Changes to a nanobody modelled against an InsJ-like helix-turn-helix protein

The target was the insertion element IS150 protein InsJ-like helix-turn-helix domain-containing protein from Bacillales, possibly a single domain of it.

Target sequence: MGRKQTYSVEIKLQAVELYLSGEMGRYRRVAGKFNVDASQIVRWVRAYKQEGIDGLKEKRGLVGRKPKNPSDQEKIKRLEAEVAYLKKLLEAEKER

Starting nanobody (VHH), numbered sequentially along the chain: QVQLVESGGGLVQPGGSLRLSCAASGFTSIIDYMGWYRQAPGKQRELVARFTLLGTTTYADSVKGRFTISGDNAKNTVYLQMNSLKPEDTAVYYCNARADDDDDPDAYYLYWGQGTQVTVSS

In silico complex, binder last:
């Protein structure tokens, strides 16, 4: 029976941001900074690229909401994700 | 066929402005970042500015406050607004992008444009 690890959205965002910045280069170097397997960084980055911040949230209990106006709801969802990301990045910088 | 095509270079007087554009085409992977490097004769290529998928920007100290990088994800295009240009900004400016290798998760590709000449002189 294998052990599972969970990580906060903030840690995942920090790892994704560090990868995307290009400062550390490849996944393995980012993985070393966060003391995780490189495959975990790959999964977080891919999830972010596919779904934004929602891809980094815990999936258990997640239920897709049907938008009343799909185009407007998609725009609202993207704006909310961007705001949440920026707030989390700011809070992570303050708590270092 | 991945391509990065720069435009907007030219000759300008000190204190002037230029706007560089770089259009990316042919990418099948999401681009991690796009940016600009420059190389003056006899010098090494140096980072000028970078714009990430997350919207994070990085600037060389020598251009902070004068240059602004921005992106248009709908067009896969990055822009460099260069204000208050100085003779030391004279260089070939290269667009650059990074995207992951779809076949090897531990690899990435760095892509470079052909470069556009910026000359700042009276």

All structures and effects reported here were computed with a model and remain unverified by experiment.

The first mutant combined Asp32 to Ser in CDR1 with Ala107 to Pro in CDR3, and the predicted effect was negative. The changes removed a charge and stiffened a loop, but neither the mutant nor the starting nanobody could be placed reliably on the target, so no contacts explained the result. The starting sequence remained the template, the best design so far, on which the next mutant was built and against which it was judged.

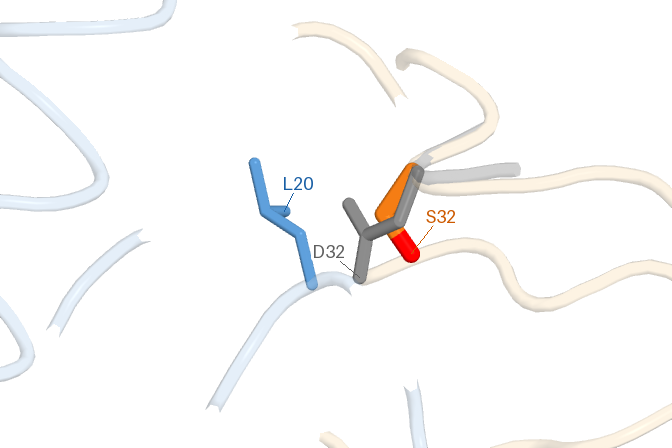
Asp32 to Ser near target Leu20, with the old binder overlaid on the new pose and, as in all close-ups, the old side chain gray, the new one orange and target residues blue. Dashes in these pictures mark polar contacts in a single prediction; the description keeps to bonds found in a majority of the models.

Leu53 to Arg, in CDR2, was predicted to be deleterious. A hydrophobic side chain gave way to a long, positively charged one. The binding mode was uncertain both before and after, leaving the cause unknown, and Leu53 was kept.

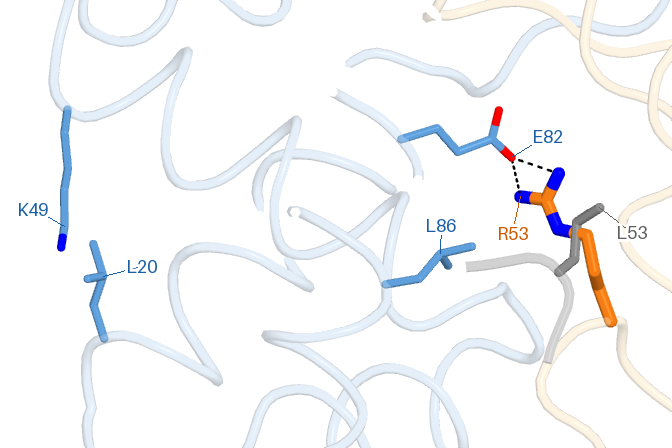
Leu53 to Arg, with target Leu20, Lys49, Glu82 and Leu86.

With Tyr33 to Leu, in CDR1, predicted binding was reduced. The change removed an aromatic ring and its hydroxyl, but the model again offered no dependable complex in which to interpret the loss. The template was unchanged.

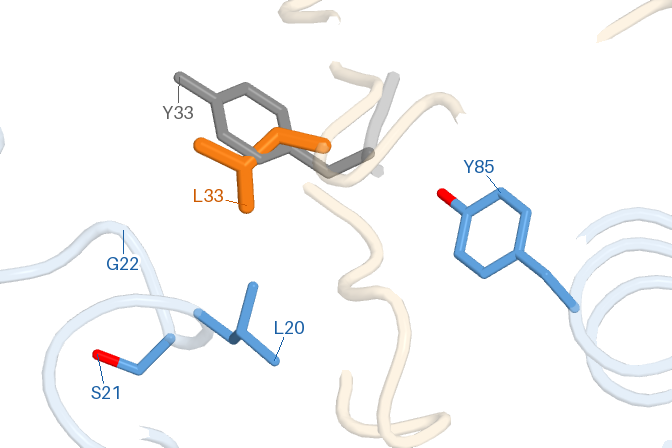
Tyr33 to Leu beside target Leu20, Ser21, Gly22 and Tyr85, with the old binder overlaid on the new pose.

For Leu54 to Met, in CDR2, the predicted effect was positive. The nanobody now took up a well-defined position, with Met54 lying against target Leu13, Val16, Glu17, Leu20 and Tyr48. This patch was largely hydrophobic, and the unbranched, flexible methionine probably adapted to it better than leucine could. The mutant became the template.

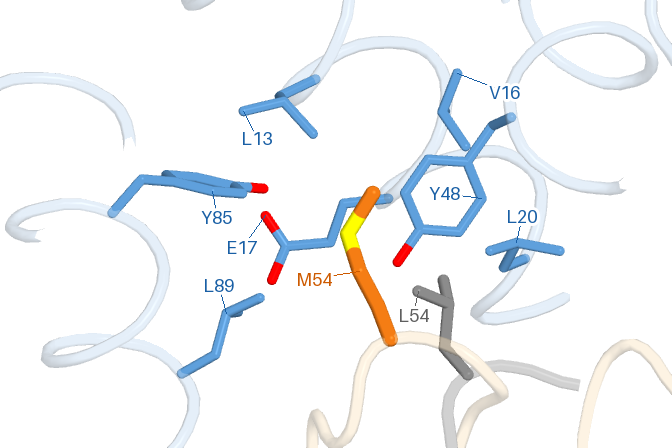
Leu54 to Met among target Leu13, Val16, Glu17, Leu20, Tyr48, Tyr85 and Leu89.

The Met54 to Val mutant was expected to be a much weaker binder. Where methionine had reached across the patch from target Leu13 to Tyr48, valine left the complex without a reliable arrangement. Since leucine had also been less favorable, hydrophobicity alone seemed insufficient here, and reach and flexibility probably mattered. Met54 was retained.

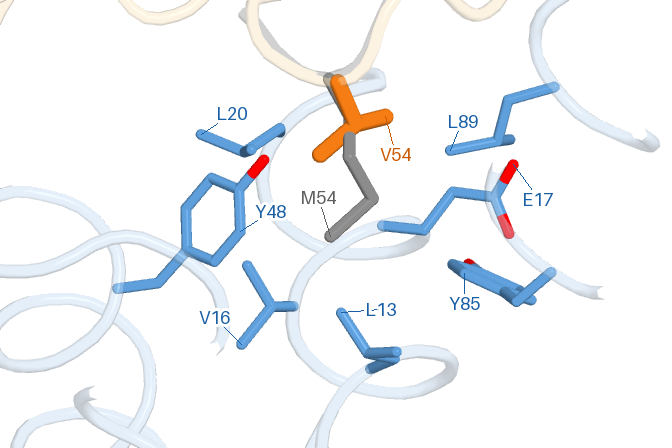
Met54 to Val, overlaid on the earlier pose, with target Leu13, Val16, Glu17, Leu20 and Tyr48.

Thr56 to Ile, also in CDR2, was predicted to be beneficial. Threonine had formed a hydrogen bond with target Glu17, whereas isoleucine made nonpolar contact with Glu17 and target Leu90. The nanobody moved, so that its Thr52 now touched and hydrogen-bonded to Glu17 and its Arg50 met target Ser21. The gain may have come from adding hydrophobic contact while the glutamate found another polar partner. Ile56 joined Met54 in the template.

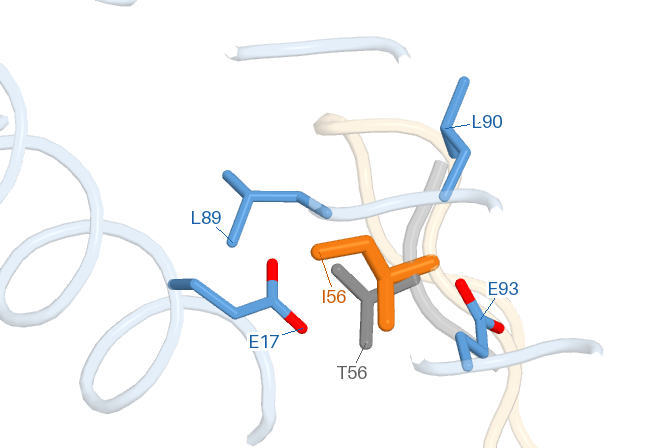
Thr56 to Ile, with target Glu17, Leu89, Leu90 and Glu93.

Asp32 to Asn, in CDR1, left predicted binding essentially unchanged. Both side chains rested against target Leu20, and the salt bridge to target Lys49 became a hydrogen bond. Binder Arg98 also lost a hydrogen bond to the backbone of target Tyr19. A neutral partner for the lysine apparently served about as well as a charged one. The template kept Asp32.

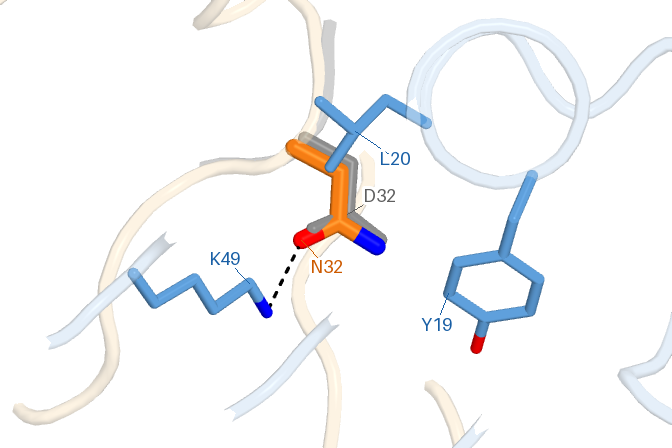
Asp32 to Asn, with target Tyr19, Leu20 and Lys49.

Thr57 to Arg, in CDR2, was predicted to be neutral. Neither residue touched the target consistently, which probably explained why a larger, charged side chain made so little difference. It was not carried forward.

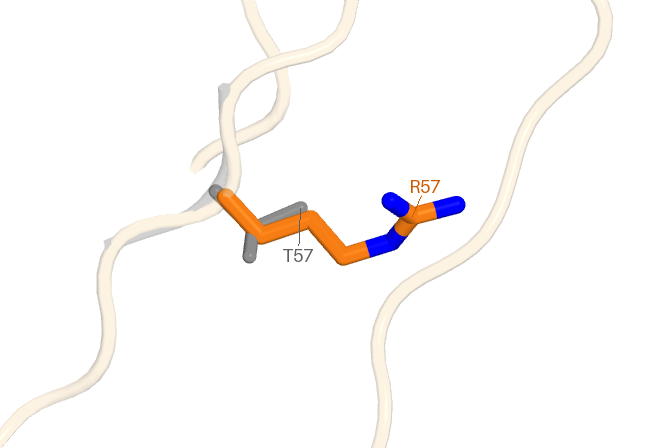
Thr57 to Arg, with the old binder overlaid on the new pose and no target residue near enough to draw.

The Asp100 to Asn mutant, altered in CDR3, was expected to bind about as well as the template. Aspartate had formed hydrogen bonds with target Tyr19 and Tyr27 and a salt bridge with Lys49. Asparagine kept the contact and hydrogen bond with Tyr19, lost the bond to Tyr27 and held Lys49 through a hydrogen bond. The binder also shifted, bringing its Tyr108 against target Gly25, which may have offset the losses. Asp100 stayed.

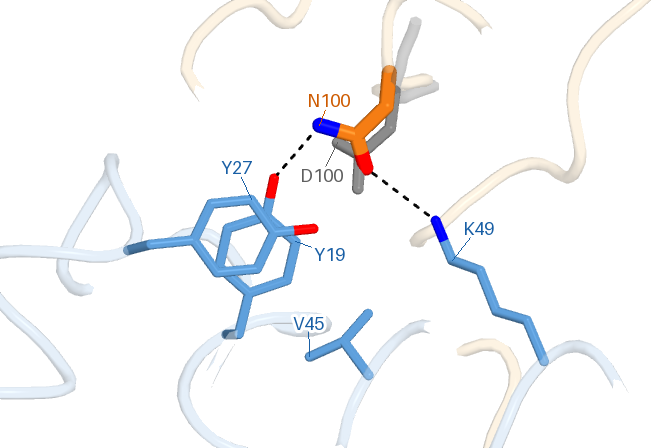
Asp100 to Asn, with target Tyr19, Tyr27, Val45 and Lys49.

For Leu53 to Trp, the predicted effect was strongly negative. In the template this CDR2 leucine sat against target Leu20, Tyr48 and Lys49, but with tryptophan the model no longer settled on a binding mode. The rigid indole was plausibly too large for the space, despite its hydrophobic character. The change was discarded.

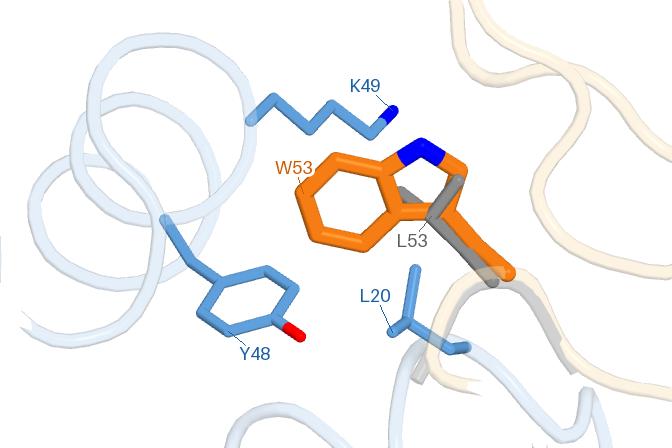
Leu53 to Trp, overlaid on the earlier pose, with target Leu20, Tyr48 and Lys49.

Gly55 to Tyr, in CDR2, reduced predicted binding. Glycine had only grazed target Leu90, and tyrosine found no lasting partner. Elsewhere, binder Arg98 lost its hydrogen bond to the backbone of target Gly25. Glycine permits backbone angles that are costly for other residues, so the change may have disturbed the loop carrying Leu53 and Met54. Gly55 was kept.

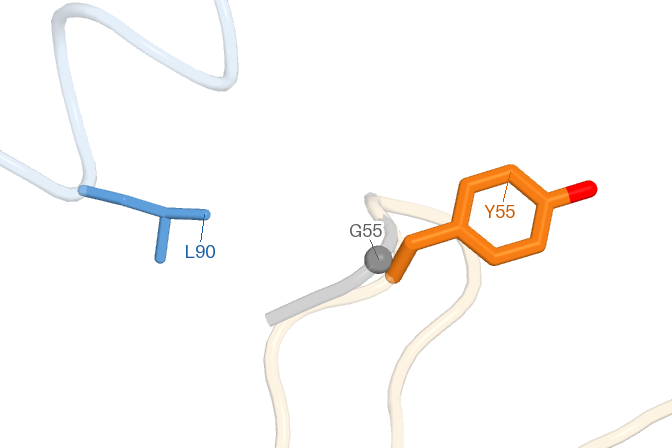
Gly55 to Tyr, with target Leu90.

A mutant pairing Tyr33 to Glu in CDR1 with Met54 to Phe in CDR2 was predicted to be highly deleterious. Tyr33 had lain against target Ser21 and Met54 against the patch around target Val16 and Leu20, whereas the mutant could not be positioned with confidence. A charge in place of the tyrosine ring or a stiff ring in place of methionine could each have been responsible, and their effects could not be separated. Neither was adopted.

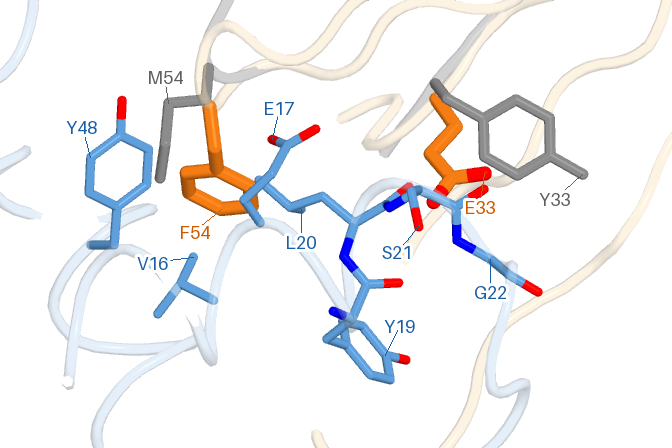
Met54 to Phe and Tyr33 to Glu, overlaid on the earlier pose, with target Val16, Glu17, Tyr19, Leu20, Ser21, Gly22 and Tyr48.

When Asp32 to Asn was combined with Ala107 to Val in CDR3, predicted binding was improved. Asn32 again touched target Leu20 and replaced the salt bridge to Lys49 with a hydrogen bond. Ala107 had brushed target Arg26, while valine made no persistent contact. The binder repositioned: its Arg98 exchanged a hydrogen bond to the backbone of target Tyr19 for one to the side chain, and the backbone of its Asp103 bonded to target Arg46.

Asn32 alone had been neutral on the same template, which pointed to Val107, by itself or together with Asn32. Its action was presumably indirect, perhaps through the shape of CDR3. Both changes entered the template.

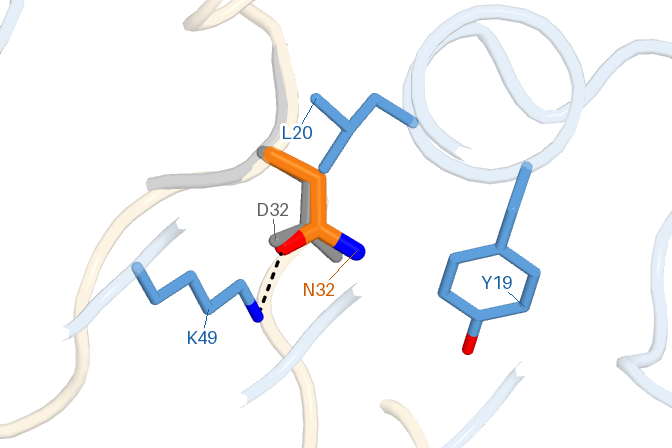
Asp32 to Asn beside target Tyr19, Leu20 and Lys49, with the old binder overlaid on the new pose.

Leu53 to Gln gave a mutant expected to be a far weaker binder. The nanobody shifted, yet glutamine touched target Tyr48 just as leucine did in the current template, so the contacts did not account for the size of the loss. Together with the arginine and tryptophan mutants, the result suggested that this position needed a nonpolar side chain of moderate size. Leu53 remained.

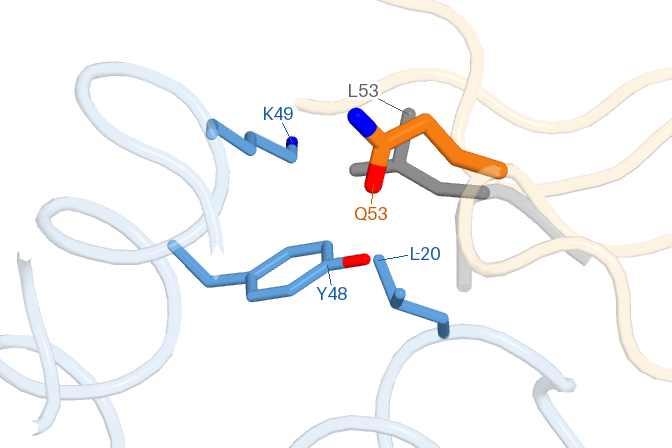
Leu53 to Gln beside target Leu20, Tyr48 and Lys49, with the old binder overlaid on the new pose.

Ile30 to Thr in CDR1 and Ile56 to Thr in CDR2 together had a negative predicted effect. Thr30 preserved the contact with target Lys49, Thr56 kept the contact with target Glu17 and regained its hydrogen bond, and binder Tyr108 reached target Arg26. These additions did not explain the decline. It agreed with the earlier preference for isoleucine at position 56, although the share of position 30 was unknown. Both isoleucines were retained.

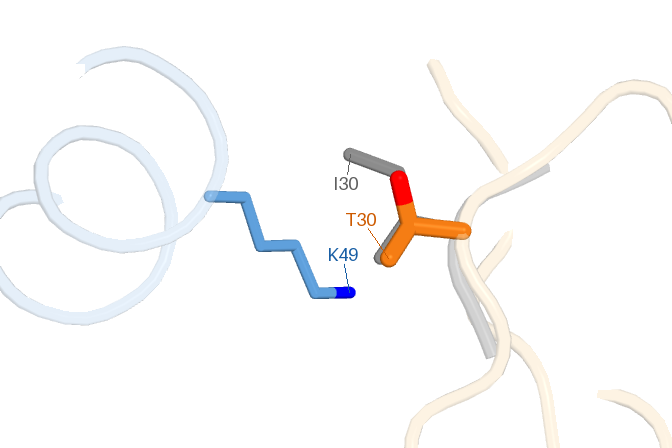
Ile30 to Thr beside target Lys49, with the old binder overlaid on the new pose.

Predicted binding was about the same after Phe27 to His, in CDR1. Neither ring engaged the target steadily. The binder moved and its Ile56 met target Leu89, without evident benefit, and the template kept Phe27.

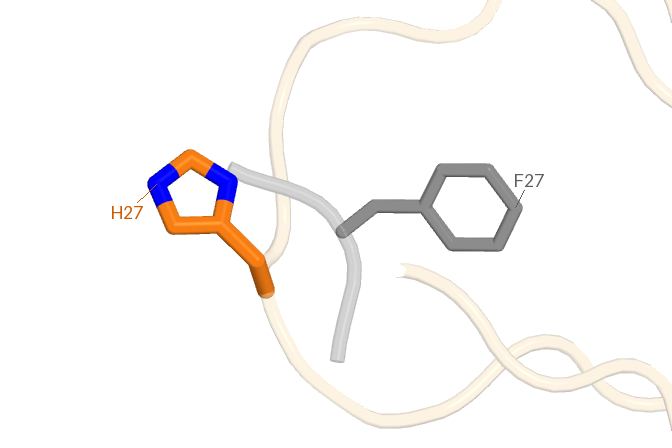
Phe27 to His, with the old binder overlaid on the new pose and no target residue within drawing range.

Thr28 to Lys, also in CDR1, was predicted to be neutral. The orientation of the nanobody changed, but neither threonine nor lysine had a stable partner on the target, so the added charge probably had little to act on. The change was not adopted.

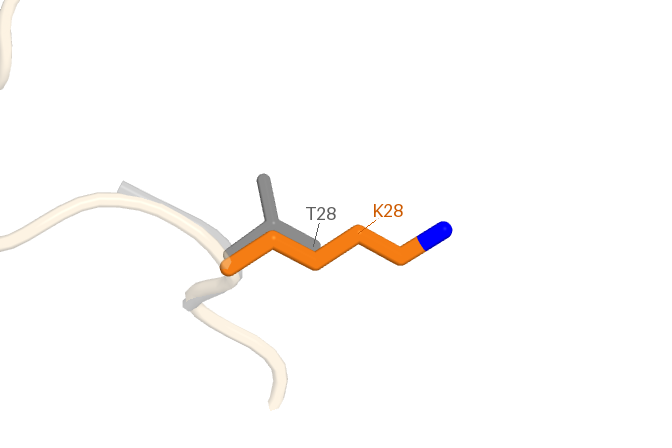
Thr28 to Lys, with the old binder overlaid on the new pose and no target residue close enough to show.

For Thr58 to Asn, in CDR2, the predicted effect was negligible. Threonine had made only glancing contact with target Glu23, whereas asparagine hydrogen-bonded to it, and an accompanying shift brought binder Ile56 against target Leu90. A hydrogen bond at the edge of an interface competes with water, which may be why this one added so little. Thr58 was kept.

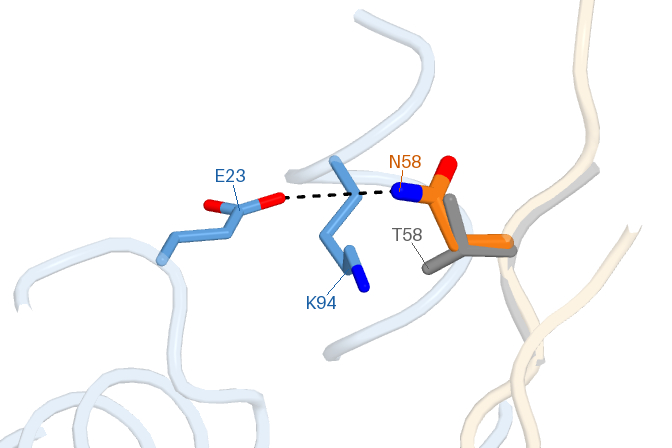
Thr58 to Asn, with target Glu23 and Lys94.

The best design overall carried Asp32 to Asn, Leu54 to Met, Thr56 to Ile and Ala107 to Val. It was expected to be a much stronger binder than the starting nanobody, and its interface was modelled with confidence.

Final sequence: QVQLVESGGGLVQPGGSLRLSCAASGFTSIINYMGWYRQAPGKQRELVARFTLMGITTYADSVKGRFTISGDNAKNTVYLQMNSLKPEDTAVYYCNARADDDDDPDVYYLYWGQGTQVTVSS

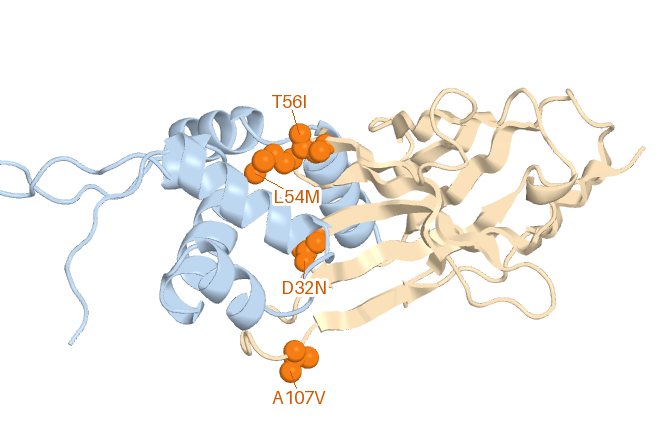
The whole final complex, with the target pale blue, the binder pale orange and the side chains that differ from the start as orange spheres.

The predictions favored a binder anchored by CDR2 on the target's helical surface formed by Leu13, Val16, Glu17, Leu20 and Tyr48. Binder position 54 called for the long, flexible, nonpolar methionine, and position 53 for a medium-sized aliphatic residue, leucine, against target Tyr48. Glycine was preferred to tyrosine at 55, and isoleucine to threonine at 56, with binder Thr52 supplying the hydrogen bond to target Glu17. Binder Tyr33 and Arg50 lay against target Ser21, and Arg50 also formed a salt bridge with target Glu23.

The remaining contacts were more often polar. Target Lys49 was met by binder Ile30, Asn32 and Asp100, and either an acid or an amide was tolerated at 32 or 100 when changed singly. In CDR3, Arg98 and Asp100 hydrogen-bonded to target Tyr19, Asp100 also to Tyr27, and the Asp103 backbone to Arg46, while Pro105 rested on target Tyr27 and Val42. Valine was favored at 107 alongside Asn32, despite lacking a steady contact. The changes tried at binder positions 27, 28, 57 and 58 offered no predicted gain. The predictions argued against replacing Tyr33 with leucine, and most firmly against a bulky or polar side chain at 53 and a short, branched one at 54.